The target is serine acetyltransferase from the Terrabacteria group.

Target sequence: MKLFGAEIPTSVPVGEGFELAHGGFGVVVHSKSQIGKRVKIYPGVTLGRADIYRPASESRFEGIVIEDDVILAPGAKVLCKEGVLMVRRGTVVGANAVLLESTGENEIWAGMPARCVGKRE

Starting minibinder sequence: SDEIEEYFAGLDAEEAYRLLRQMVRTAMAMGPRNPLARREMRILYRILRLLANKPDYSPDERQRFRRLLRVARRFLRSQ

In silico complex, binder last:
């Protein structure tokens, strides 16, 4: 059953201060995700597999970790090709960015595909 | 790039439409003079054109992507 706003499985750990902006409209989070403290997720964000051409039984996708103080701006797509994709603490993933790889800490990522365009201070 | 196009082409039409419509609307909200929004819309335009001509989608599905394609084109032509 799809809830208003967001689809976040109850199995996904969510840290203190997590904020789902504007009710999380259009947000979809894969069950193998973890969400840290004070994370902000805006409408239209997707956390999911990048290898959708494979059946789930053949996927090498293991998880997505959103660390503390991360901001996922409207429409950002965090798509893990294999293993674990880490969005490190303090990082901002910009509007409509398509992130296909792990980040460093306190970075700003933008574009399709997303690239680091700066540091957050 | 090719990875982004492959991702969207691998979705069924309904899911691709849902995501791309959201992304088009997000880029529009950033404004037609915003350089990032224009760069994003150019990429979205390419993806929409690909899906509007995808042979394994139904005619109705392809038409939905054509409507979004027209929205993207109008945005890119504005100043």
């Amino acid at each position: 059953m799809k809830l208003f706003g967001a689809e976040i499985p109850t199995s996904v750990p969510v840290g203190e201060g997590f904020e789902l902006a504007h009710g999380g409209f259009g947000v979809v989070v894969h069950s193998k995700s973890q969400i840290g403290k004070r994370v902000k997720i805006y409408p239209g964000v997707t956390l999911g597999r990048a290898d959708i051409y494979r059946p789930a039984s053949e996927s090498r996708f293991e998880g997505i970790v959103i660390e503390d103080d991360v901001i996922l701006a409207p429409g950002a797509k965090v798509l893990c090709k294999e293993g674990v994709l880490m969005v490190r603490r303090g990082t901002v993933v910009g509007a409509n960015a398509v992130l296909l790889e792990s980040t460093g800490e306190n970075e700003i990522w933008a574009g399709m595909p997303a690239r680091c365009v700066g540091k957050r201070e | 790039s090719d990875e982004i196009e492959e991702y969207f082409a691998g979705l069924d039409a309904e899911e691709a439409y849902r995501l791309l419509r959201q992304m088009v609307r997000t880029a529009m909200a950033m404004g037609p003079r915003n350089p990032l929004a224009r760069r994003e819309m150019r990429i979205l335009y390419r993806i929409l054109r690909l899906l509007a001509n995808k042979p394994d989608y139904s005619p109705d599905e392809r038409q939905r992507f054509r409507r979004l394609l027209r929205v993207a084109r109008r945005f890119l032509r504005s100043q």

All structures and binding outcomes described here are computed predictions rather than measurements.

Round 1 mutates M to S at position 23, in binder helix 2. By the model's reckoning, the variant binds far more weakly than the starting design, which remains the running best. M23 lies against target K77, N96 and M112 and makes a backbone hydrogen bond to N96. With serine, no reliable binding pose emerges, probably because so short a side chain cannot fill the same space.

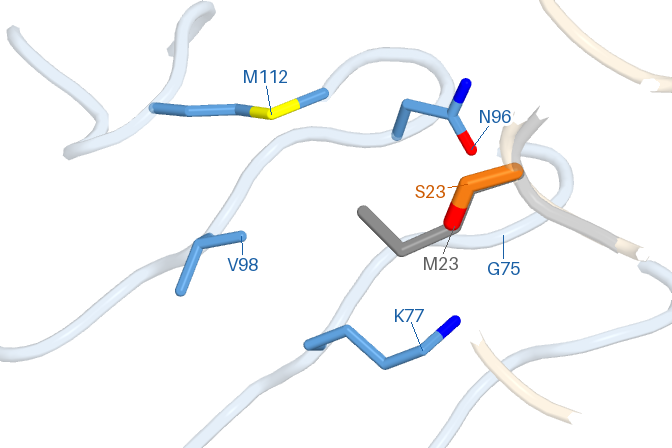
M (gray) to S (orange) at position 23, overlaid on the earlier pose, with target residues including K77, N96 and M112 in blue. In every panel, a dashed line is a polar contact in that particular model; a bond that most other predictions lack is treated as absent in the text.

Round 2 examines L to K at position 11, in a binder loop. Predicted binding is greatly diminished. L11 rests on target I52, and the lysine variant cannot be placed with confidence, which suggests that this nonpolar contact tolerates a charge poorly.

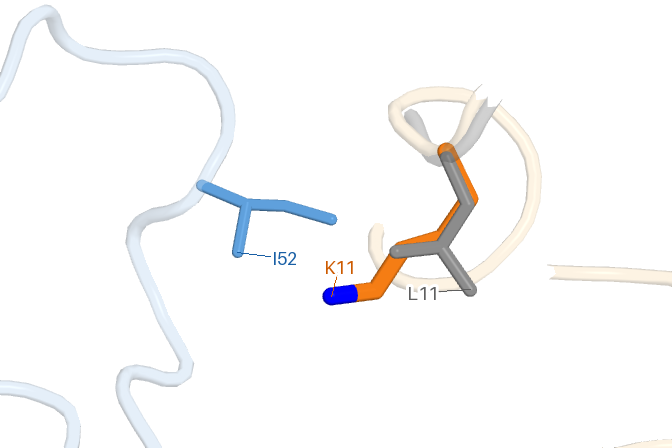
L to K at position 11, overlaid on the earlier pose beside target I52.

In round 3, the binder with Y to H at position 7 is predicted to fall far short of the running best. From helix 1, Y7 covers target A50, I52 and L79. Histidine leaves the pose uncertain, perhaps because its smaller, more polar ring suits this hydrophobic patch less well.

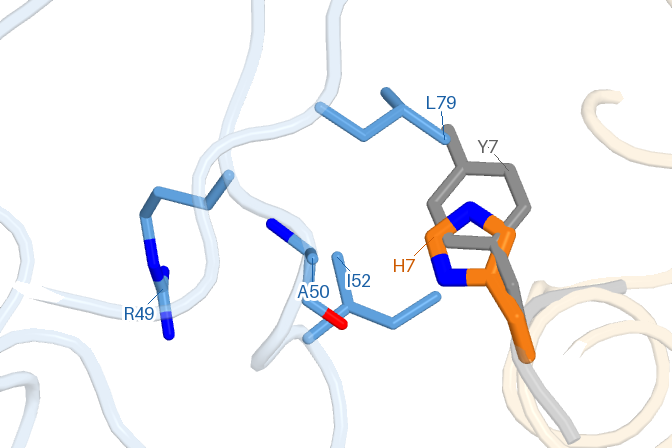
Y to H at position 7, overlaid on the earlier pose near target A50, I52 and L79.

The round 4 variant, Q to E at position 22 with A to G at position 27, is predicted to be strongly affinity-lowering. In helix 2, Q22 grazes target G26, G44 and K77, whereas E22 keeps no stable contact. Position 27 brushes target N96 either way, but binder E40 loses its hydrogen bond to that residue. Glycine may loosen the helix, although the two mutations cannot be judged separately.

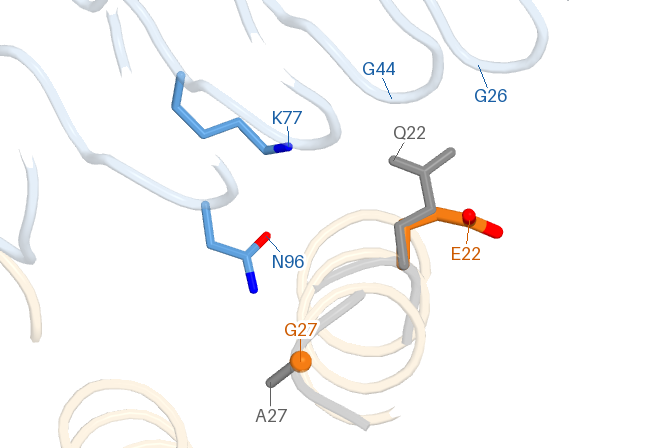
Q to E at position 22 and A to G at position 27, with target G26, G44, K77 and N96.

In round 5, changing I to A at position 4 seems to hurt modelled binding badly. I4, in helix 1, nestles against target V98, M112 and P113. Alanine gives no convincing pose, and its single methyl group is probably too small for this nonpolar cluster.

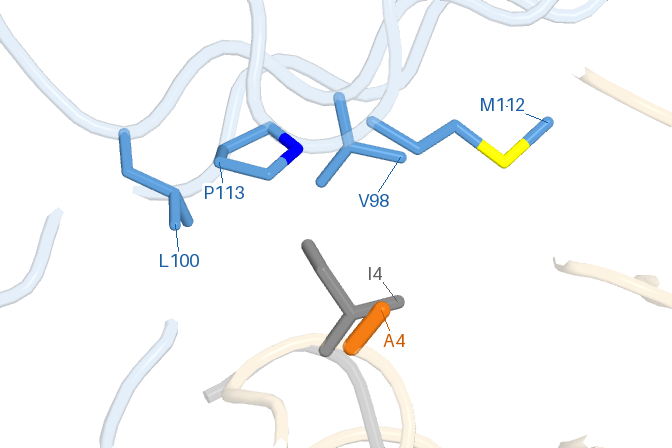
I to A at position 4, overlaid on the earlier pose near target V98, M112 and P113.

Round 6 introduces E to R at position 6, and the result is a large improvement in predicted binding. E6, in helix 1, has no lasting contact with the target, whereas R6 lies against target Y53. Arginine's long chain and flat, cationic end suit an aromatic ring, which may explain the gain. The mutation is carried forward.

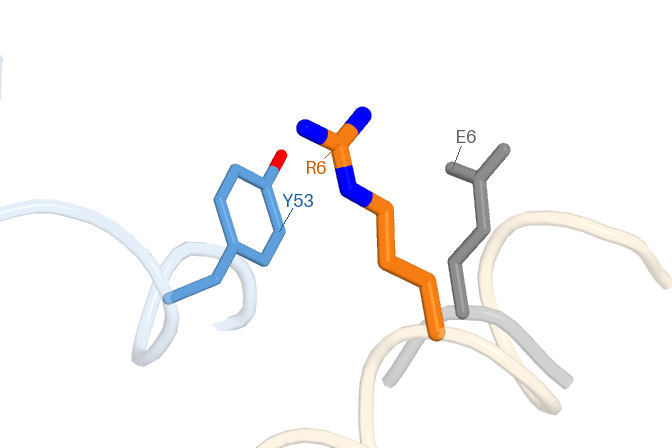
E to R at position 6, with target Y53.

Round 7 mutates Q to F at position 22. By the model's estimate, this is a much weaker binder than the running best, and it is set aside. Q22 sits against target G44 in the running best, while the variant has no dependable pose. The bulky ring may be hard to accommodate in this version of the binder.

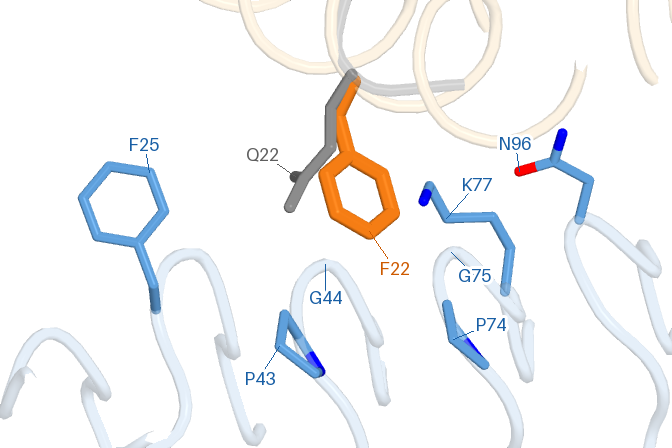
Q to F at position 22, overlaid on the earlier pose near target P43, G44, P74 and G75.

Round 8 examines M to Q at position 23. Computed binding is sharply diminished, so M23 stays. Its contacts with target K77, N96 and M112 give way to an uncertain pose. Glutamine is close to methionine in length, so this result and that of serine together suggest a need for nonpolar character as well as reach.

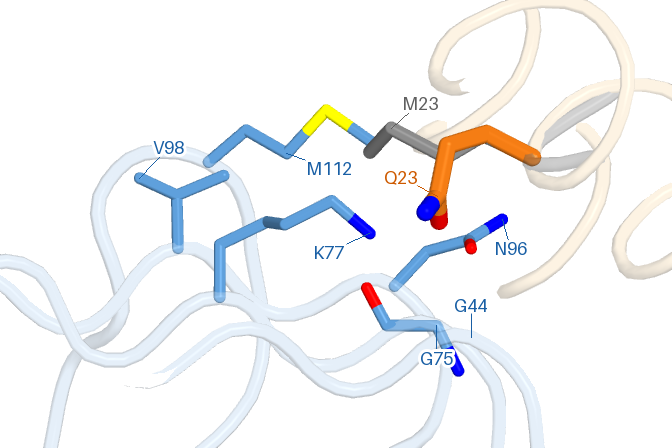
M to Q at position 23, overlaid on the earlier pose near target K77, N96 and M112.

In round 9, the binder with E to K at position 3 is expected to underperform the running best by a wide margin. Both side chains reach target L100 from helix 1, but only glutamate forms a salt bridge with target K81. Replacing that attraction with like charges probably accounts for the loss, and E3 is retained.

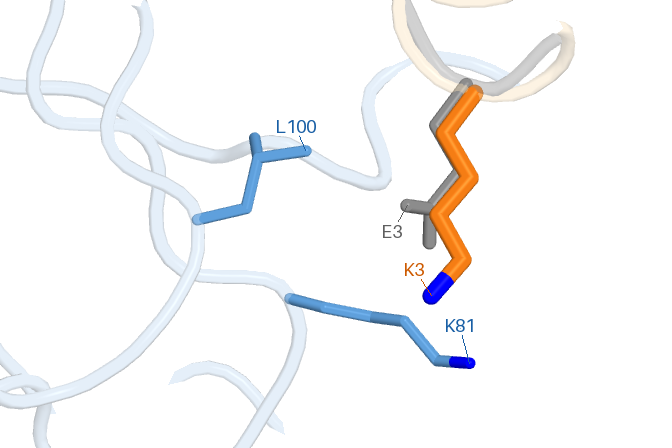
E to K at position 3, with target K81 and L100.

The round 10 variant, I to V at position 4, is predicted to be affinity-enhancing and becomes the running best. Valine touches the same target residues, V98, M112 and P113, so the contacts do not explain the gain. Unlike alanine, it apparently keeps enough branched, nonpolar bulk for the site.

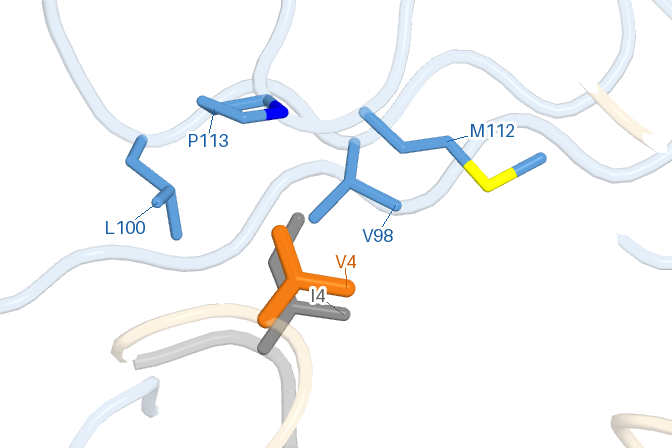
I to V at position 4, with target V98, L100, M112 and P113.

In round 11, changing Y to M at position 7 and R to Q at position 18 seems to hurt predicted binding severely, and neither is kept. Beforehand, Y7 rests on target I52 and L79, and R18 in helix 2 skims target G26 and V28. The variant cannot be placed reliably. Loss of the aromatic ring is a plausible cause, but either mutation could contribute.

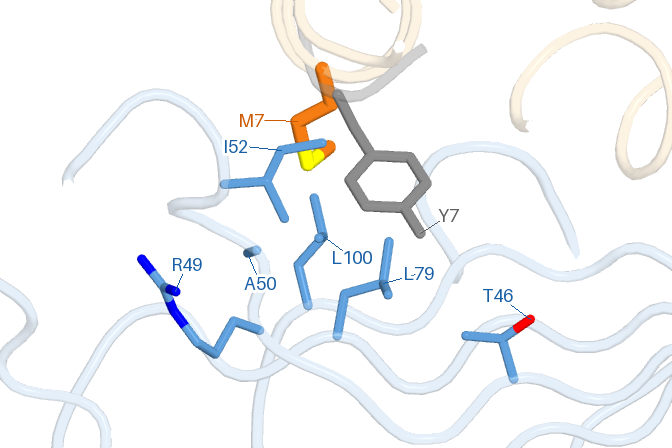
Y to M at position 7, overlaid on the earlier pose near target I52 and L79.

Round 12 introduces T to V at position 26, and what follows is a steep decline in computed binding, so T26 stays. Both residues meet target P74 and N96 from helix 2, leaving the decline unexplained by contacts. Since the two are nearly the same shape, threonine's hydroxyl may matter.

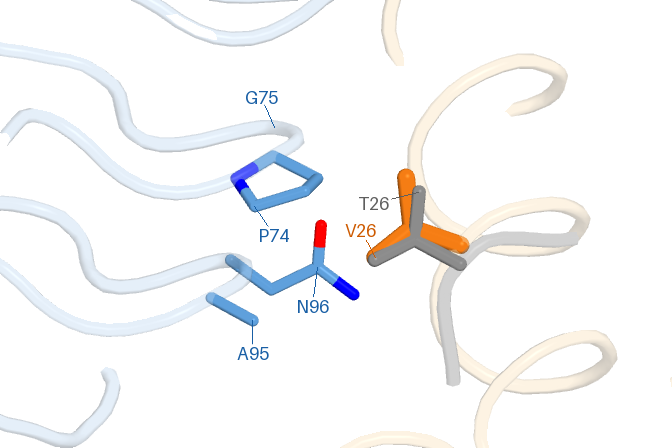
T to V at position 26, with target P74, G75, A95 and N96.

Round 13 mutates V to E at position 71. By the model's reckoning, the variant binds about as well as the running best, which is left unchanged. Neither residue engages the target in any sustained way from helix 4, which probably explains why the added charge matters so little.

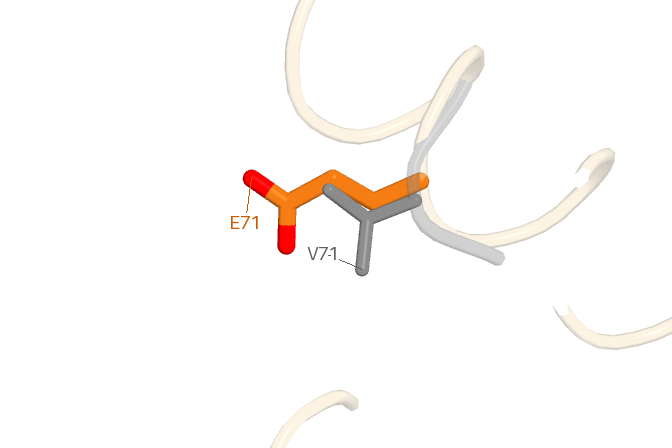
V to E at position 71, with no target residue close enough to draw.

Round 14 examines Y to L at position 7 with Q to M at position 22. Predicted binding is much diminished, and both are discarded. In the running best, Y7 lies on target I52 and L79, while Q22 only brushes target F25, G26, P43 and G44. The variant yields no trustworthy pose. This again fits a preference for tyrosine at position 7, though the pairing prevents a firm attribution.

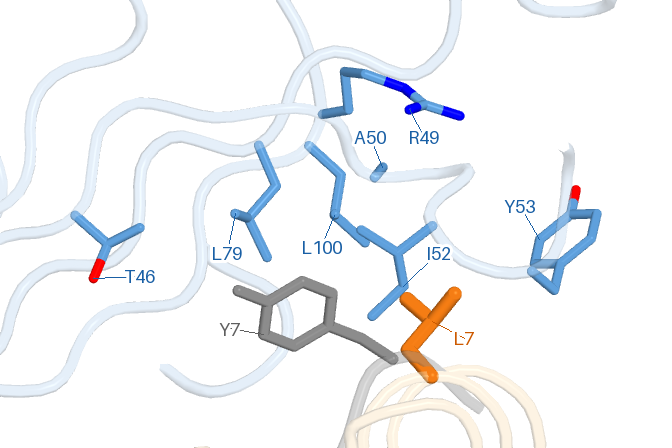
Y to L at position 7, overlaid on the earlier pose near target I52, Y53 and L79.

In round 15, the binder with M to E at position 30 and E to N at position 40 is predicted to outbind the running best, and both mutations are adopted. Position 30, in helix 2, grazes target A95 before and after. In helix 3, E40 touches target M112 and hydrogen bonds to target N96, whereas N40 keeps the M112 contact and bonds to the backbone of target A95. The shorter, neutral amide may fit better, but neither mutation is tested alone.

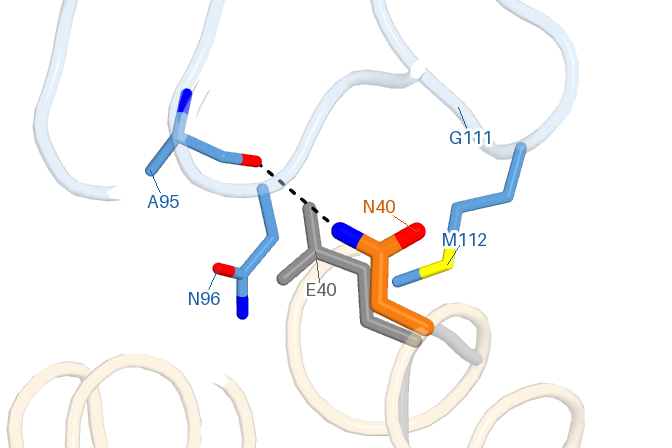
E to N at position 40, with target A95, N96, G111 and M112.

The round 16 variant, L to Q at position 19 with Q to F at position 22, is computed to be affinity-enhancing, and both mutations are kept. In helix 2, Q19 lies against target K77 as L19 does. Where Q22 makes only glancing contacts, F22 settles onto target P43, G44, P74 and G75, a proline and glycine surface that plausibly suits a flat ring. The gain comes even though binder N40 loses its hydrogen bond to target A95. Given round 7, phenylalanine appears to depend on its surroundings, whether the neighboring Q19 or the mutations adopted in between.

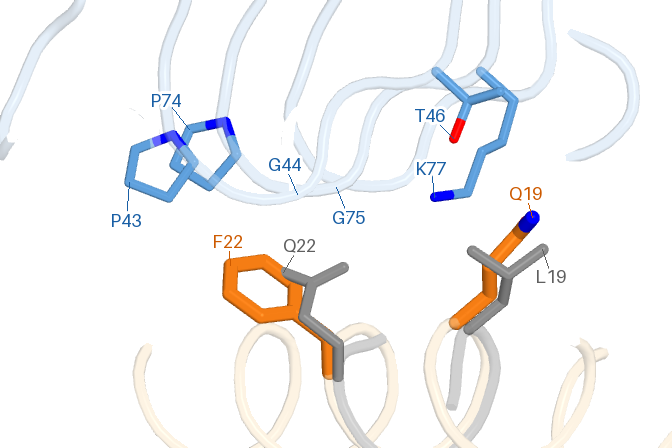
Q to F at position 22 and L to Q at position 19, with target P43, G44, P74, G75 and K77.

The round 16 design is the best overall, carrying V4, R6, Q19, F22, E30 and N40. It has a confidently modelled interface and is predicted to bind far better than the starting design.

Final sequence: SDEVERYFAGLDAEEAYRQLRFMVRTAMAEGPRNPLARRNMRILYRILRLLANKPDYSPDERQRFRRLLRVARRFLRSQ

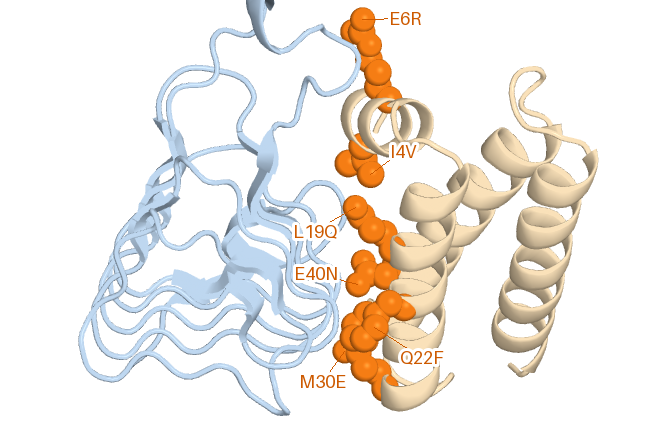
The final complex, with the target pale blue, the binder pale orange and the side chains that differ from the start as orange spheres.

Against this target, the predictions favor nonpolar packing supported by a few specific polar residues. In and just after binder helix 1, they favor an acid at position 3 for target K81, a compact branched side chain at 4 for target V98, M112 and P113, and arginine at 6 for target Y53. Tyrosine at 7 and leucine at 11 cover the patch around target I52. In helix 2, they favor methionine at 23 and threonine at 26 around target N96, and phenylalanine at 22 on the proline and glycine surface, though only in a design that also has Q19 and the earlier mutations. In helix 3, binder N40, adopted together with E30, joins I43 and L44 against target M112.

The predictions disfavor lysine at binder positions 3 or 11, alanine at 4, serine or glutamine at 23, valine at 26, and every tested variant lacking Y7. Pairing E22 with G27 is also disfavored, while an acid at position 71, away from the interface, makes little predicted difference.